Designing a minibinder against a winged helix-turn-helix regulator

The target, a winged helix-turn-helix transcriptional regulator from an Anaerolineales bacterium: MTTLHWDNGSAYDFFVSLHILHRPDDYGLRKAWAKGVRARLGQPERETLEQIMPMMTAPLHFLQTIDQPKDSATVLANLGALSPVERVERLTLGHDSPPEIVARLHAIREQGSWQEEDVKLLLEAVPQHYSHRMKRQEITQTLSIWANAEEFGEAFLQALSSYRKVFYAEEEERIQPLLAQAEARAQELAARLSLSDLIEELSQGVRVPDHLQAERLILVPSFWLTPLVLYGRLPQNTLIMLFGARPTEMSLVPGDIVPDALHQALKALADPTRLRILRYLSQEPMTPAQLARRLRLRAPTVSHHLYTLRLARLVHLSIEDGDKRRYALRPGAIETTYQNLSGFLSQTNEE

The starting binder, 84 residues long: SEFEEAEELLEEYIEENEDDEELARYARIALSAVRRMKDGESLPGIMVIRSKNFALVMSNDFGDGSRSYLVIRVEDRPFEFRSR

At the outset, the binder's second helix lies against target D25 to G28 and P227, and its first strand pairs with the target strand at V229, near V206, L228 and Y231. Every structure and effect here is computational, with each mutant judged by a structure prediction and never by an assay. All changes are in the binder, and each mutant is built on and compared with the working design, the best one so far.

1. G45→V/R50→G. Loop residue G45 grazes target L228 and V229, while R50, on the first strand, sits near the like charge of target R313. Computed binding goes down, and the binder cannot be placed reliably. Valine may crowd the loop, or glycine may loosen the strand. Neither change is kept.

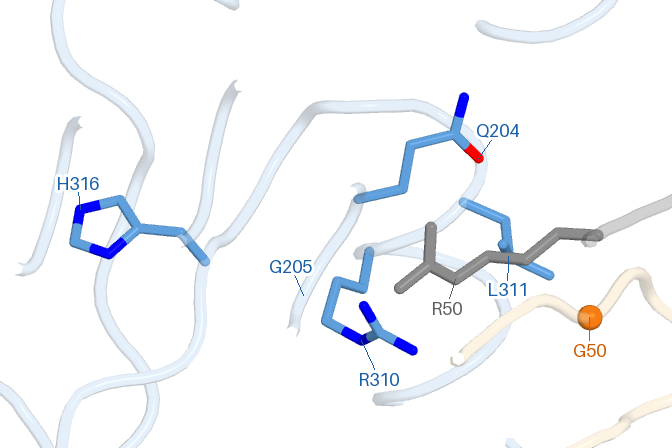
R50→G near target R310 and L311, with the old side chain gray, the new one orange and target residues blue, as in the other close-ups. The close-ups each come from a single predicted structure, whose polar contacts are dashed; the text follows the consensus of the predictions, so the two can differ.

2. D61→E. This loop aspartate only brushes target S131 and Y231. The mutant is predicted to bind worse and is dropped. It has no dependable pose, and such light contacts do not explain why a longer side chain of the same charge should hurt.

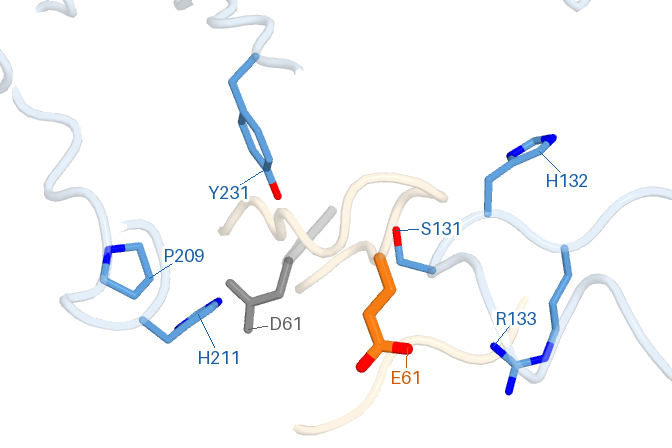
D61→E laid onto the earlier pose, near target S131, H132 and Y231.

3. I49→V/D61→T. I49, on the first strand, has no steady partner on the target, and D61 brushes target S131 and Y231. Predicted binding is stronger, making this the working design. The binder shifts, with V49 still lacking a steady contact and T61 just reaching target Y231. Shedding a charge beside that ring may help, though either change could be responsible.

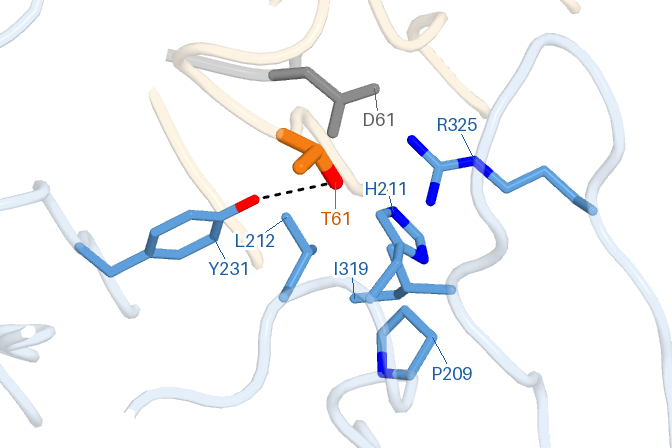
D61→T near target L212, Y231 and I319.

4. R50→E/A55→S. R50 now grazes target L311, and A55, on the second strand, makes no lasting contact. The predicted effect is positive, and both changes are carried forward. In a shifted pose, E50 packs against target R310 and binder E41 gains a salt bridge to target R23, while S55 finds no partner. An acid plausibly suits this basic patch better than arginine does, but it is not tested alone.

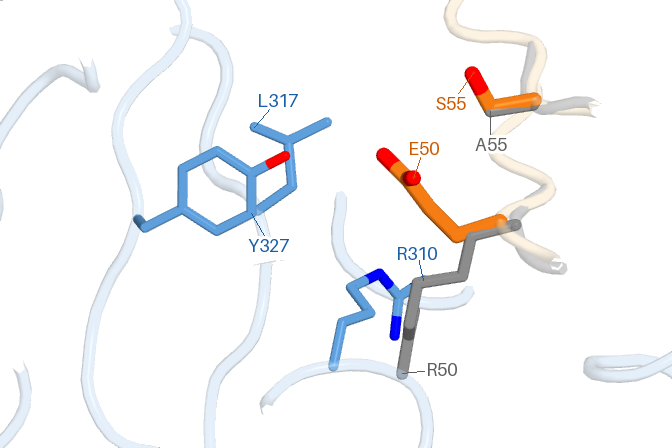
R50→E/A55→S near target R310, L317 and Y327, with the old binder laid onto the new pose.

5. R25→K/G45→Q. From the second helix, R25 hydrogen-bonds to the backbone of target Y27 and T226 and rests on target G28, close to the positive charge of target R246. G45 skims target L228 and V229. Computed binding falls sharply, so the working design stands. No reliable pose emerges. Lysine keeps the charge but probably cannot span the backbone groups as arginine's broad tip does, and glutamine may not fit the loop.

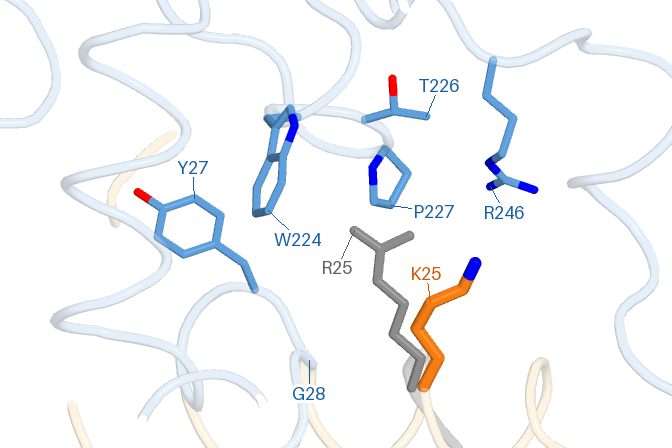
R25→K laid onto the earlier pose, near target Y27, G28 and T226.

6. E21→Q/I29→E. E21 barely reaches target R30, whereas I29, further along the same helix, packs against target Y27, G28 and P227. Predicted binding is much weaker, and the pair is discarded. The binder has no settled position. Putting a charge against aromatic and proline rings is the likelier cost, although E21→Q may contribute.

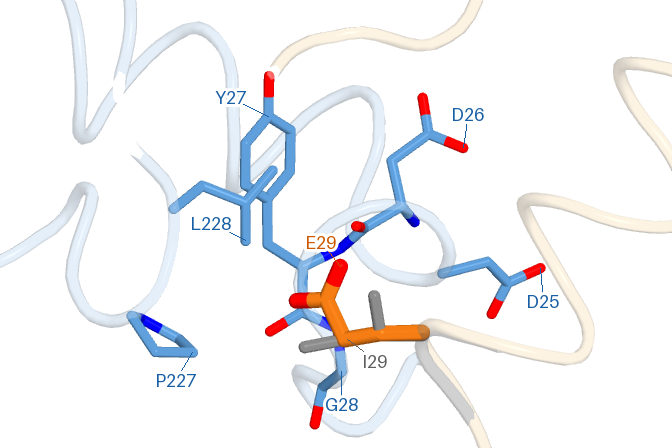
I29→E laid onto the earlier pose, near target Y27, G28 and P227.

7. I46→P/E50→D. I46 lies against target V206 and Y231 and shares a backbone hydrogen bond with target V229, and E50 leans on target R310. The predicted effect is strongly negative, and neither change stays. The model cannot dock this mutant with confidence. Proline lacks a backbone NH and fits strands poorly, so it probably disrupts the pairing, while aspartate may fall short of the arginine.

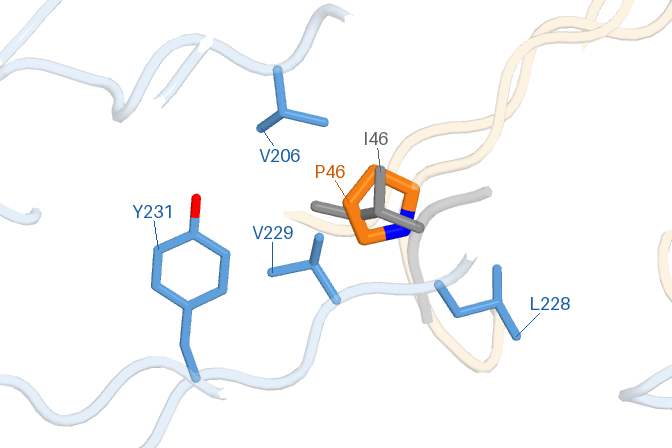
I46→P near target V206, V229 and Y231.

8. I29→L. The isoleucine packs against target Y27, G28 and P227. This mutant is predicted to bind far worse and is set aside. Its pose is uncertain too. Leucine is just as large and about as hydrophobic but branches one carbon further out, which suggests that this spot selects for shape.

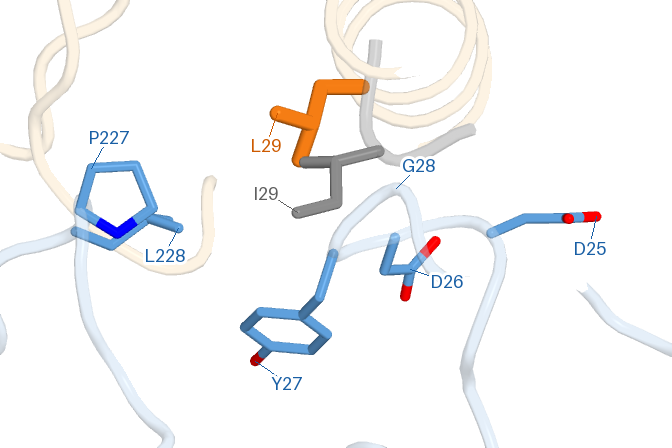
I29→L near target Y27, P227 and L228.

9. M47→A/S51→G/D64→S. On the first strand, M47 covers target P227 and L228, and S51 touches target P254. D64, in a loop, has no steady contact. Computed binding goes up, and all three enter the working design. A47 keeps target L228, and G51 and S64 make no lasting contacts. As the binder moves, its V49 comes onto target P227, its I29 leaves target G28, and its E41 loses the salt bridge to target R23. Trimming the methionine may let the strand settle differently, but the changes cannot be separated.

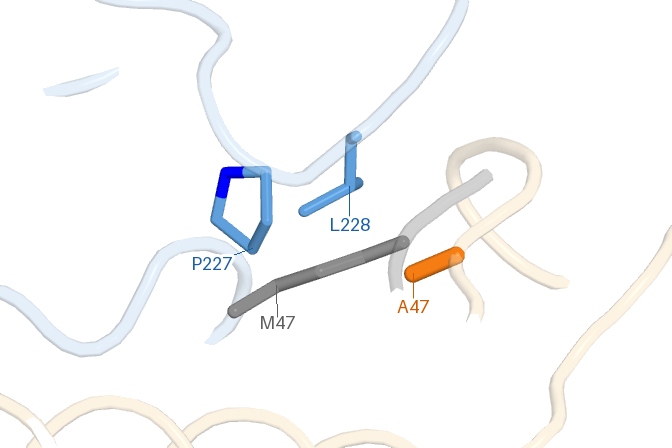
M47→A beside target P227 and L228.

10. V48→S/V71→A. V48 packs against target Q204, and V71, on the third strand, grazes target R325. The mutant is predicted to bind better and becomes the working design. S48 stays against Q204 and adds a hydrogen bond to its backbone, while A71 still only grazes R325. The pose adjusts, so that binder Y69 hydrogen-bonds to target R325 and binder L23 leaves target P254. A hydroxyl seems well suited to this polar spot, and the smaller alanine may also make room for Y69.

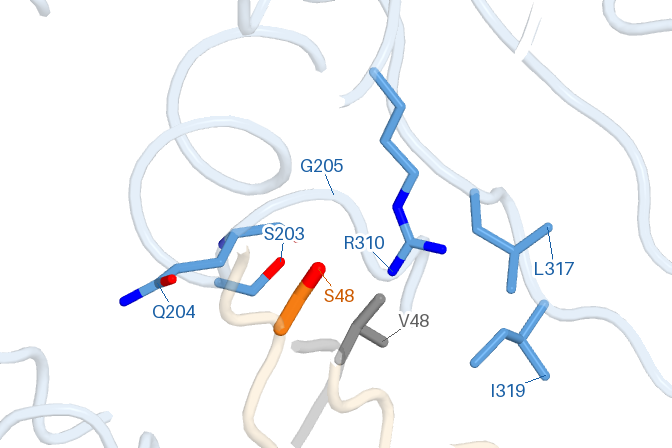
V48→S near target Q204, G205 and R310.

11. I29→V/G63→Y. I29 now sits against target Y27, P227 and L228, and loop residue G63 skims target D321. Computed binding drops steeply, leaving the working design unchanged. In a shifted pose, V29 holds only target Y27, Y63 scarcely reaches target P209, and binder V57 comes off target I319. Valine is probably too short to fill the space, though replacing a flexible glycine with tyrosine could also distort the loop.

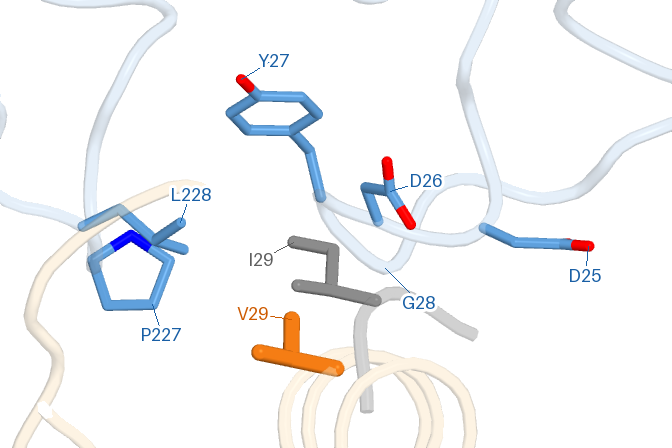
I29→V near target Y27, P227 and L228.

12. I29→E/R36→D. I29 packs against target Y27, P227 and L228. R36, on the same helix, forms a salt bridge with target D26 and lies near target R23. Predicted binding is far weaker, and both changes are dropped. With no trustworthy pose, the likely reading is that glutamate spoils the hydrophobic fit while aspartate turns attraction to D26 into repulsion.

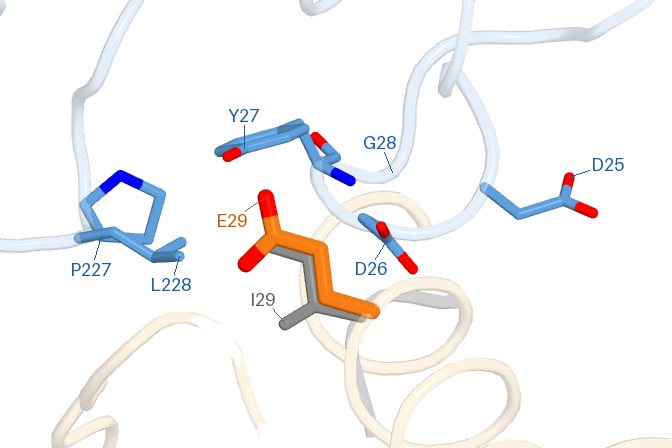
I29→E laid onto the earlier pose, near target D26, Y27 and P227.

13. E50→D/T61→V. E50 now both packs against target R310 and forms a salt bridge with it, while T61 has no steady contact. The predicted effect is large and negative, so the working design stays. The binder cannot be positioned reliably. Both mutants carrying D50 fare badly, consistent with a need for glutamate's reach, but each has a second change that could be responsible.

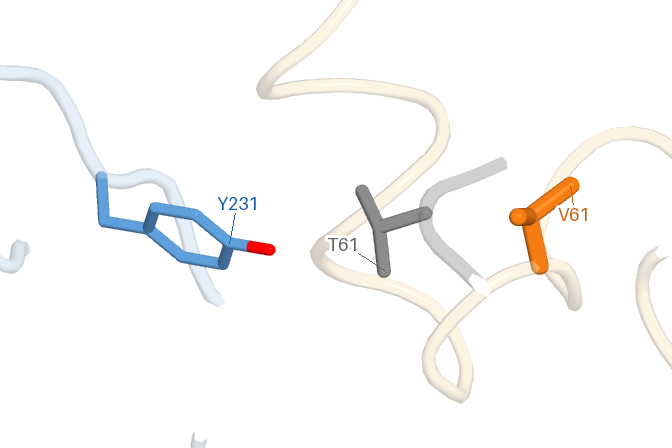
T61→V near target Y231.

14. K52→P. This lysine, in the loop after the first strand, makes no lasting contact with the target. Computed binding goes down, and the lysine is retained. P52 just brushes target L311, which explains little. Proline may force the turn into a less suitable shape.

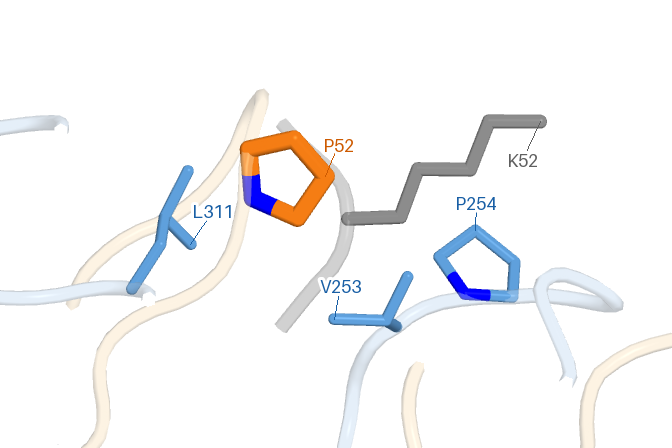
K52→P near target V253, P254 and L311.

15. S68→N. S68, on the third strand, has no steady target partner. Predicted binding is stronger, and the change is kept. N68 has no partner either, but binder F62 now packs against target E320. Any benefit is presumably indirect, perhaps through the set of the nearby loop.

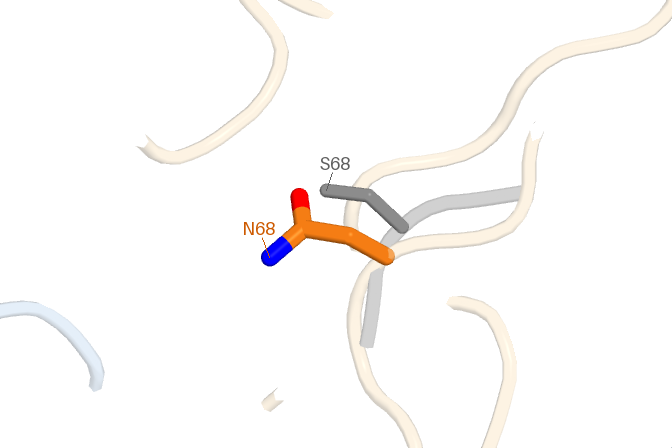
S68→N, with no target residue close enough to draw.

This last mutant is the best overall, predicted to bind far better than the start and with a confidently modelled interface. It carries M47→A/V48→S/I49→V/R50→E/S51→G/A55→S/T61 in place of D61, together with D64→S/S68→N/V71→A.

Its sequence: SEFEEAEELLEEYIEENEDDEELARYARIALSAVRRMKDGESLPGIASVEGKNFSLVMSNTFGSGSRNYLAIRVEDRPFEFRSR

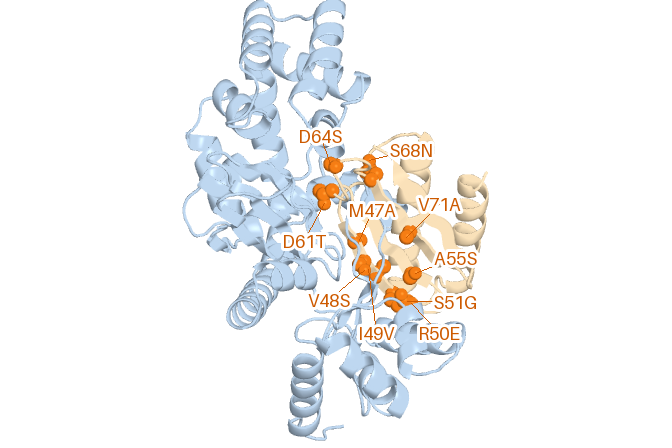
The final complex, with the target pale blue, the binder pale orange and side chains that differ from the start as orange spheres.

The predictions favor a binder that grips this target with both a helix and a strand. On the helix, position 29 wants isoleucine against target Y27, P227 and L228, the clearest preference because even leucine alone is strongly disfavored. The favored designs also keep R25 for the backbone of target Y27 and T226, and R36 for target D26.

On the strand, they keep hydrophobic I46, its backbone paired with target V229, followed by a small residue at 47 against target L228, serine at 48 for target Q204 and R310, valine at 49 on target P227, and glutamate at 50 for target R310. Binder V57, F62 and Y69 add hydrophobic packing on target I319, and neutral T61 rests on target L212. The preferences at 47 to 50 and for T61 come from combined changes and are less certain.

The predictions argue against glutamate at 61, proline at 52 and reshaping position 29. More tentatively, they disfavor proline in the pairing strand, larger residues in place of G45 or G63, lysine at 25, an acid facing target D26, and a shorter acid at 50.